Designing an antibody Fv against a Legionella protein with a bacterial immunoglobulin-like domain

The target, this Legionella protein or possibly one domain of it: MLNKLLVTGFTIVSLFVPHYALAQDDSCEVQVAVASPPIGLDQSVAFNVTNDNGLSKSIIMNGGDRPRIIGKLTCSPLPYNISATAYFTPQYEGLSGIRNQPIGECVLKAGPVVLNGSNNSVAVVFPNDFICNH

The starting Fv: VH: QVQLQQSGAELMNPGASVKISCKSTGYSSTSGLFEWVKQRPGHGLEWMGEIFFGARYKNHNEKFKGKAIFTADASSNTAYMELSSLTSEDSAVYYCARANLRKDNVMDYWGQGTLVTVSA VL: DVLMTQTPLSLPVSLGDQASISCRSSQTTVDEDNEDLIEWYLQKPGQSPKLLIYKASNRFSGVPDRVSGSGSGTDFTLKISRVEAEDLGVYYCFQPFSRQGTFGGGTKLEIK

Predicted starting complex, target first:
């Protein structure tokens, strides 16, 4: 019957089940920019990127600063919340109550953002992409 | 390897408009801050402005506000500059350059330049 | 606006000489870490500019050790310790501070 042909063709289709080492992909990023104008040289913008796993990264940019990157973000299906807060940059360090008062606390219009292997970067511009509460 | 390929030379009449392209290859389509630089014959370099790839951030040298319009097409990794109301003072070589966001926005790759000649 | 003044406008040298090019800014141009935002570019004849130095003293990849930048505040210097033929061209300093970048007027490094 077919007994020899079936056996001789068998070099073990080895059940080579790779053991997946979960390599964390941290190549995701948020590119941030401040539109100046309308943001003045006497203002600063704190961008914040957070997720529910406790990741939190931020950067402070001044009005007139060129674009920067918040990088080394974990790529995953877990969404990021992107927020921004604008402040005056104080002229006097000694005047109580004037410096670091927020002039806008804002969240991204698009809502939370998923950064993963197929969508590993997003660009956001303050104030254009944000909805602010006064 | 990153390369920037600009559109070819243009001979233009006064009052016309011209659109120069700068196509990047060899890097991610989602990363790109493009710079524009003017060089008149026999003169030095003059920074015109920049556009963040993805078309939502622009910054102009005040001298070129109203003269130059920056646009981009993220799907093709191409930046554009349109010059309007051309005069003889617009006759120059125009360069695009990539600003490397991961290295303090230095202009680390430059296009070959596009000569624009505006007839007298 | 930040004005960038380069001197000399032309610098004739013999091969093997040391060359020194000056750049002065009208105001300090530092980032939030107090590092000087001054770059140097070389434009060889018939070519696009190429980056040499960033943040006053950092050599960009592929730039030979004989090319160095120094200075702080408003006064910056590019030095070439032993000029070679490939160093000839026009050197520009550049400040990318805040809203507007500004090039210096250029210094032509040429053979005597």
């Amino acid at each position: 019957m077919l007994n020899k042909l079936l056996v001789t063709g068998f070099t073990i289709v080895s059940l080579f089940v790779p053991h997946y080492a979960l390599a964390q992909d941290d190549s995701c990023e948020v590119q941030v920019a401040v539109a100046s104008p309308p943001i003045g040289l006497d203002q600063s913008v704190a961008f914040n990127v957070t997720n529910d796993n406790g990741l939190s990264k931020s950067i402070i940019m001044n009005g007139g600063d060129r674009p920067r990157i918040i990088g080394k973000l974990t790529c995953s299906p877990l969404p990021y919340n992107i927020s921004a807060t604008a402040y005056f940059t104080p002229q006097y360090e000694g005047l109580s109550g004037i410096r670091n008062q927020p002039i806008g606390e804002c969240v991204l219009k698009a809502g939370p953002v998923v950064l993963n292997g197929s969508n590993n970067s997003v660009a956001v511009v303050f104030p254009n992409d944000f909805i602010c509460n006064h | 390897q990153v390369q920037l390929q600009q559109s070819g030379a243009e001979l233009m009449n006064p009052g016309a408009s011209v659109k120069i392209s700068c196509k990047s290859t060899g890097y991610s389509s989602t990363s790109g801050l493009f710079e524009w630089v003017k060089q008149r014959p026999g003169h030095g370099l003059e920074w015109m402005g920049e556009i963040f790839f993805g078309a939502r951030y622009k910054n102009h040298n005040e001298k070129f506000k109203g003269k130059a319009i920056f646009t981009a097409d993220a799907s093709s990794n191409t930046a554009y500059m349109e010059l309007s109301s051309l005069t003889s003072e617009d006759s120059a070589v125009y360069y695009c350059a990539r600003a490397n966001l991961r290295k303090d926005n230095v202009m680390d790759y430059w296009g070959q330049g596009t000569l624009v000649t505006v007839s007298a | 606006d930040v004005l960038m003044t380069q001197t000399p406008l032309s610098l004739p040298v013999s091969l093997g000489d040391q060359a020194s090019i000056s750049c002065r800014s009208s105001q300090t141009t530092v980032d939030e870490d107090n590092e000087d935002l001054i770059e140097w570019y070389l434009q060889k004849p018939g070519q696009s500019p190429k980056l040499l130095i960033y943040k006053a003293s950092n050599r960009f990849s592929g730039v030979p050790d004989r090319v160095s930048g120094s200075g702080s505040g408003t006064d910056f210097t590019l030095k070439i310790s032993r000029v070679e033929a490939e160093d000839l061209g026009v050197y520009y300093c550049f400040q990318p501070f805040s809203r507007q970048g500004t090039f210096g007027g250029g210094t032509k490094l040429e053979i005597k």

The site spans target strands carrying E29, Q31, A33, R68, I69, S121, A123 and V125, and loops carrying R66, P67, N120, N128 and D129. Binder residues are marked HC (heavy chain) or LC (light chain), unmarked residues are the target's, and numbering is sequential along each chain. All structures and outcomes here are a model's predictions, plausible but untested by experiment. Each round starts from the parent, the best design so far.

1. What does HC L33->V/F52->R/R102->L do? HC L33 rests on P67, HC F52 lies against Q31 and A123, and HC R102 forms a salt bridge with E29. The result is a predicted loss, with no reliable placement on the target. Two nonpolar contacts and a charge pair change together, so the blame cannot be assigned.

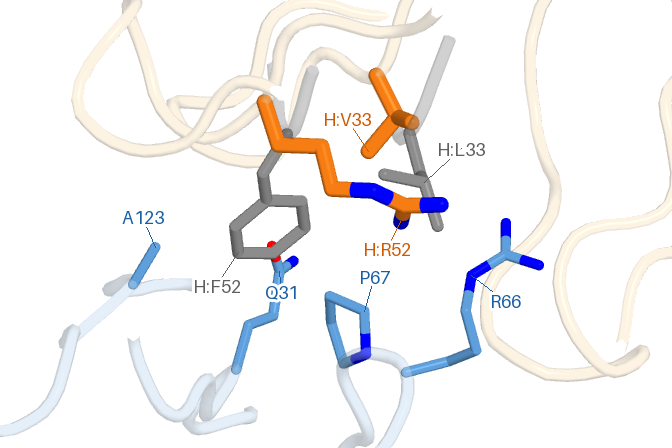
HC F52->R/L33->V near Q31, P67 and A123, with old side chains gray, new ones orange and target residues blue. Dashes in these pictures mark polar contacts in a single prediction; only those that persist from model to model count as bonds in the text.

2. How does HC L101->Q fare, at a CDR-H3 leucine that touches P67 and I69? It is computed to be unfavorable, and the binding pose becomes uncertain. Glutamine is similar in size but polar, so this patch probably prefers a hydrophobic partner.

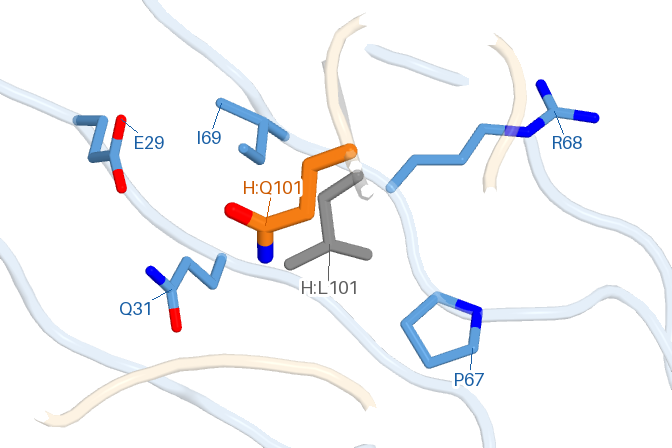
HC L101->Q, laid onto the parent's pose, near Q31, P67 and I69.

3. What follows from HC S31->Y/E35->W/L101->W? HC S31 grazes Q31, HC E35 pairs with R66, and HC L101 covers P67 and I69. The variant is a poorer predicted binder and cannot be placed with confidence. Crowding by the aromatic rings or removal of the salt bridge could each be responsible.

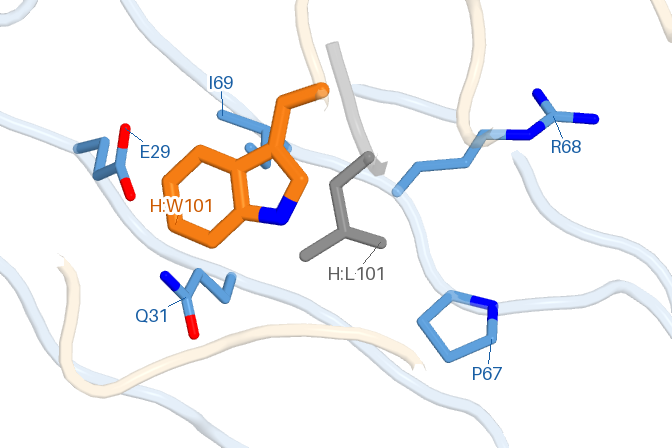
HC L101->W, laid onto the parent's pose, near Q31, P67 and I69.

4. What about HC S31->A/R56->F, where the serine grazes Q31 and the CDR-H2 arginine forms a salt bridge with D129? This is a predicted gain, and both substitutions are kept. HC A31 brushes Q31 and A123, HC F56 lies against N128, and HC F52 now reaches A33 and V125. Closer packing on the strands may outweigh the lost charge pair, though neither substitution is tested alone.

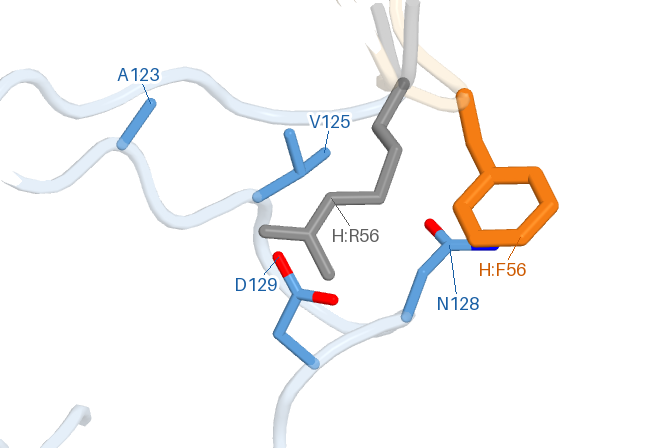
HC R56->F near V125, N128 and D129.

5. Does one hydroxyl matter, as in HC F52->Y? The phenylalanine contacts Q31, A33, P67, A123 and V125. The change brings a predicted loss and leaves no trustworthy pose. This largely nonpolar surface may offer the hydroxyl neither room nor a hydrogen-bond partner.

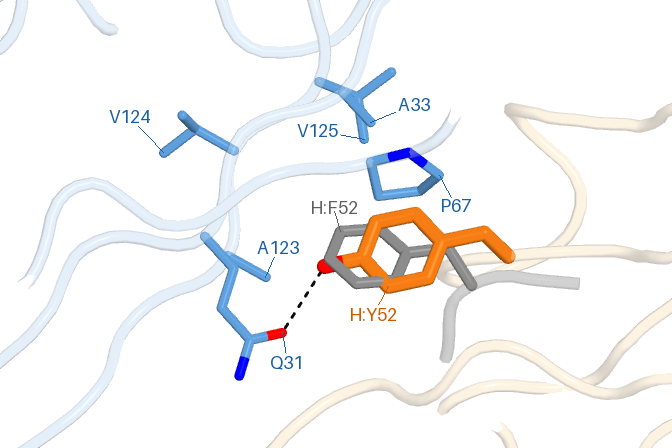
HC F52->Y near Q31, A33, P67, A123 and V125.

6. What happens with HC A55->W/L101->M? HC A55 has no consistent target contact, while HC L101 sits against Q31, P67 and I69. The predicted loss is large. The bulky tryptophan might obstruct CDR-H2, but without a dependable pose this round cannot separate the two substitutions.

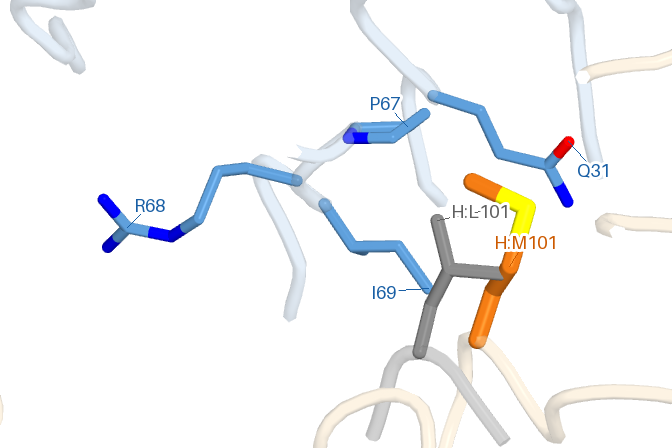
HC L101->M near Q31, P67 and I69.

7. How does the interface respond to HC R102->E/LC P96->S? The arginine pairs with E29 and leans on I69, and the proline's backbone hydrogen-bonds to R66. Predicted binding is about unchanged, and the parent stays. HC E102 still touches I69 but sits near the like-charged E29, while LC S96 keeps the backbone bond. The salt bridge seems to be worth little, unless the substitutions offset each other.

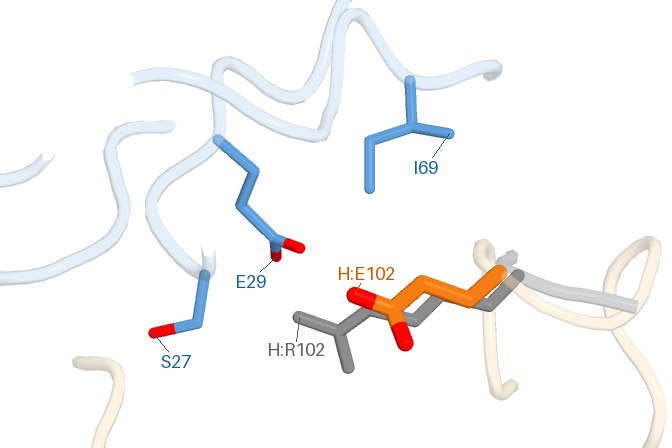
HC R102->E near S27, E29 and I69.

8. What comes of HC S29->K, at a CDR-H1 serine that only skims Q31 and S121? It is computed to be favorable and is carried forward. The lysine hydrogen-bonds to the backbone of S27 and lies along E29 and S121, while neighboring HC T30 gains hydrogen bonds to N119, N120 and S121. A long, positive side chain beside acidic E29 probably helps anchor the whole loop.

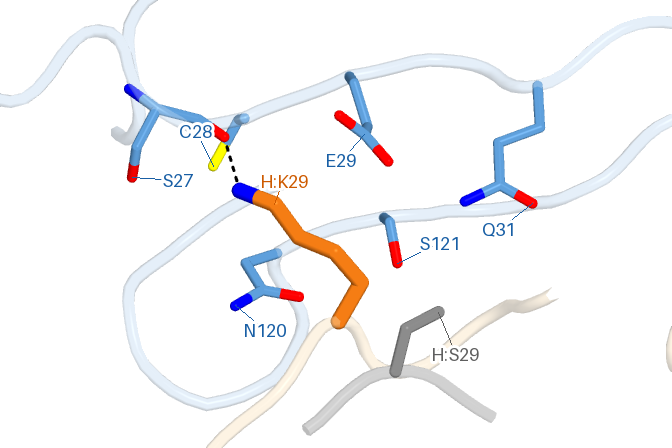
HC S29->K near S27, E29, N120 and S121.

9. What if the leucine resting on P67 becomes its isomer, HC L33->I? The variant is a far poorer predicted binder. Isoleucine still meets P67, but the pose shifts: HC K29 loses its contacts with S27 and E29, and HC T30 its bond to N119. Branching next to the backbone likely disturbs how CDR-H1 sits, so shape matters even when hydrophobicity is preserved.

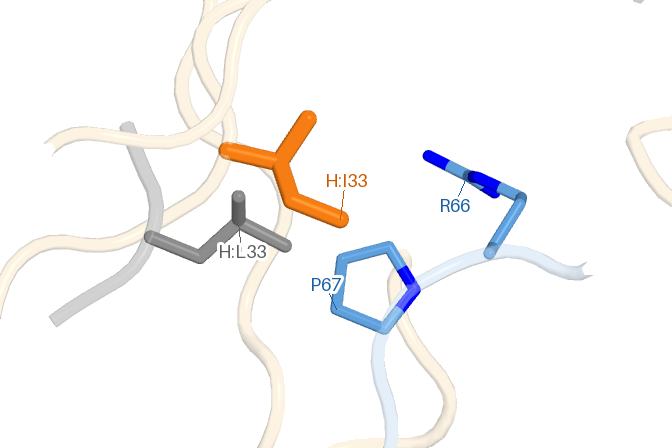
HC L33->I near R66 and P67.

10. Where does HC F52->L/HC F56->V/LC R99->S lead? HC F52 touches Q31, V32, A33, P67 and A123, HC F56 touches N128, and LC R99 touches G64. The set is computed to be roughly neutral and is not kept. HC L52 retains Q31 and A123, HC V56 meets V125 and N128, LC S99 only grazes G64, and HC A31 loses its packing on S121 and V122. Smaller nonpolar side chains appear adequate at both CDR-H2 positions.

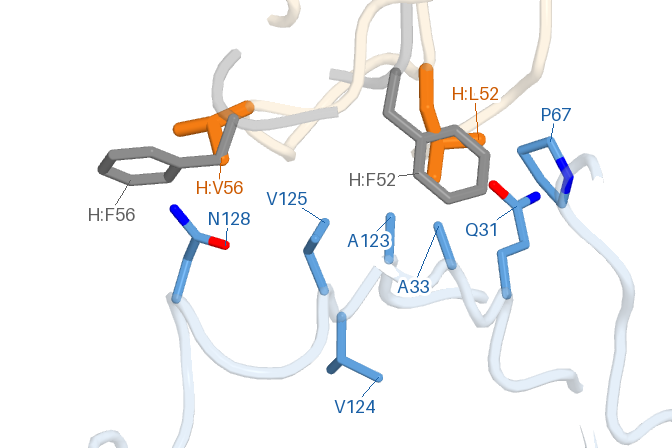
HC F52->L/F56->V near Q31, A123, V125 and N128.

11. What is the effect of HC R102->E/HC N105->L/LC G101->P? HC R102 contacts E29 and I69, HC N105 hydrogen-bonds to the backbone of P67, and LC G101 makes no lasting contact. A predicted gain makes this the new parent. HC L105 and LC P101 both press against R66, and HC E102 stays on I69, close to E29. Since the charge reversal was part of a neutral pair in round 7, packing around R66 is the likelier source of the gain.

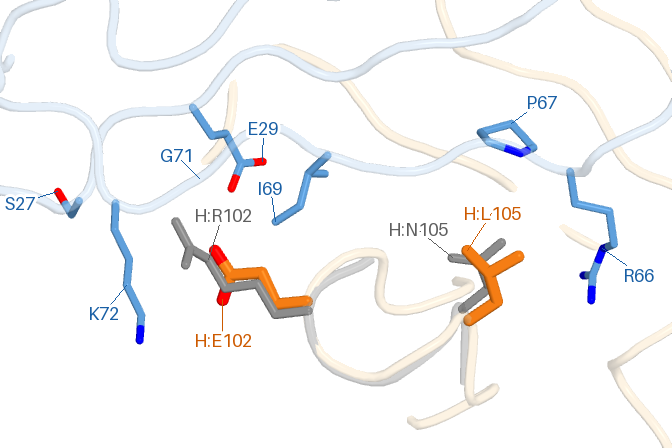
HC R102->E/N105->L near E29, R66, P67 and I69.

12. How does HC E50->D/LC P96->D turn out? Both old residues hold R66, the glutamate by a salt bridge and the proline through its backbone. The pair is computed to be unfavorable. Each aspartate forms a salt bridge with R66, but LC E32 loses its own with R68. That loss, or the cost of crowding acids around one arginine, may outweigh the added pairing.

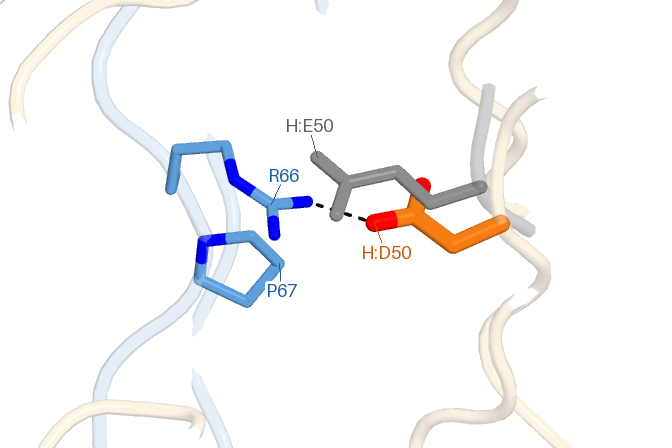
HC E50->D near R66 and P67.

13. What does HC F53->L/Y57->F/L101->M change? HC F53 skims A123, HC Y57 covers A33, P67 and V125, and HC L101 meets Q31, P67, R68 and I69. Predicted binding stays about level, so the parent remains. HC L53 has no regular contact, HC F57 adds V34, and HC M101 keeps the leucine's partners, while HC S28 and HC G32 lose backbone bonds to N120 and Q31. Methionine seems tolerated here, which casts suspicion on HC W55 in round 6.

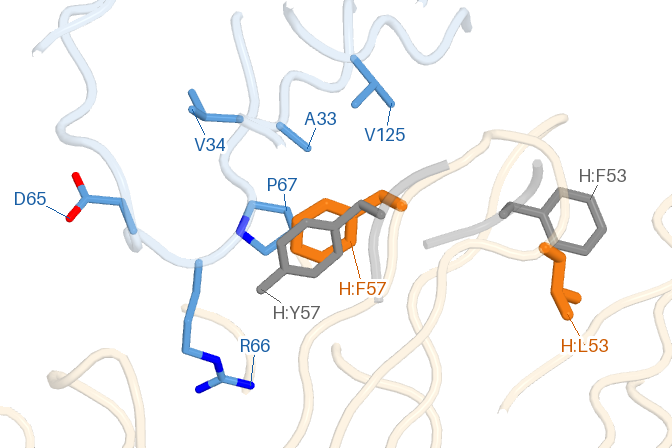
HC Y57->F/F53->L near A33, V34, P67 and V125.

14. What results from HC F52->L/HC L105->W/LC R99->S? HC F52 spans Q31, A33, P67, A123 and V125, HC L105 rests on R66, and LC R99 touches G64 and S36, hydrogen-bonding to the latter's backbone. This is a better predicted binder and becomes the parent. HC W105 lies against R66 and R68 and hydrogen-bonds to the backbone of P67, while HC L101 gives up R68. HC L52 keeps P67 and A123, and LC S99 brushes G64 and R66. Those two substitutions were in the neutral set of round 10, so the tryptophan, with its broad ring and hydrogen-bond donor, is a plausible but unproven cause.

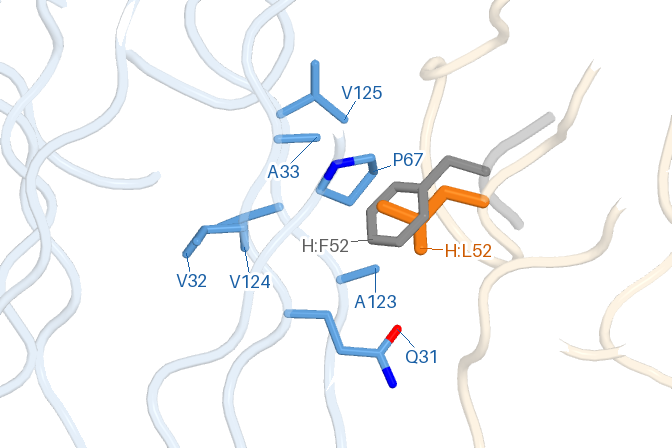
HC F52->L near Q31, A33, P67 and A123.

15. How does HC L52->M/LC E32->W compare? The leucine touches P67 and A123, and the CDR-L1 glutamate pairs with R68. There is little predicted difference, and the parent is retained. HC M52 adds A33, and LC W32 lies against R68, which HC W105 no longer touches. The contacts gained and lost may roughly cancel.

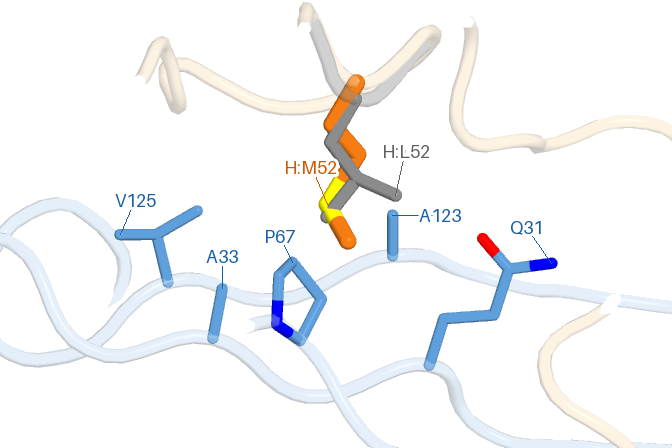
HC L52->M near A33, P67 and A123.

The best design comes from round 14 and is a far better predicted binder than the start. It carries HC S29->K/S31->A/F52->L/R56->F/R102->E/N105->W and LC R99->S/G101->P.

Its sequence: VH: QVQLQQSGAELMNPGASVKISCKSTGYSKTAGLFEWVKQRPGHGLEWMGEILFGAFYKNHNEKFKGKAIFTADASSNTAYMELSSLTSEDSAVYYCARANLEKDWVMDYWGQGTLVTVSA VL: DVLMTQTPLSLPVSLGDQASISCRSSQTTVDEDNEDLIEWYLQKPGQSPKLLIYKASNRFSGVPDRVSGSGSGTDFTLKISRVEAEDLGVYYCFQPFSSQPTFGGGTKLEIK

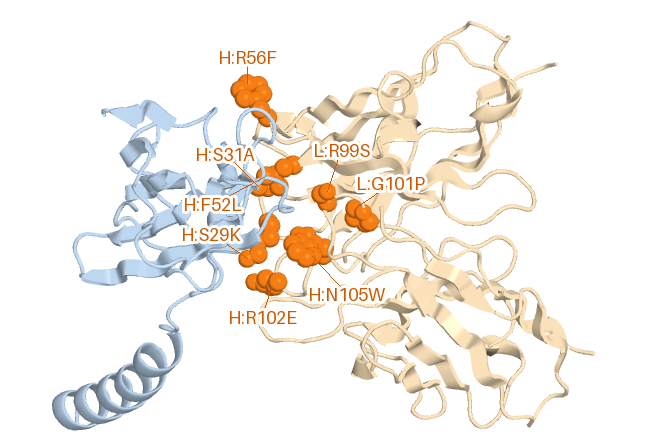
The final complex, with the target pale blue, the binder pale orange and side chains that differ from the start as orange spheres.

The predictions favor a binder that surrounds R66 and P67. HC E35 and HC E50 supply acids for R66, while HC W105 and LC P101 pack around it. Near P67 they favor nonpolar side chains: leucine at HC 33, leucine or methionine at HC 101, phenylalanine, leucine or methionine at HC 52, and an aromatic ring at HC 57. In CDR-H1 they favor lysine at HC 29, reaching S27 and E29 as its neighbors hydrogen-bond to Q31, N120 and S121. The salt bridges from HC 56, HC 102 and LC 32 appear replaceable.

They disfavor isoleucine at HC 33, tyrosine at HC 52, glutamine at HC 101, aspartates together at HC 50 and LC 96, and probably a bulky side chain at HC 55.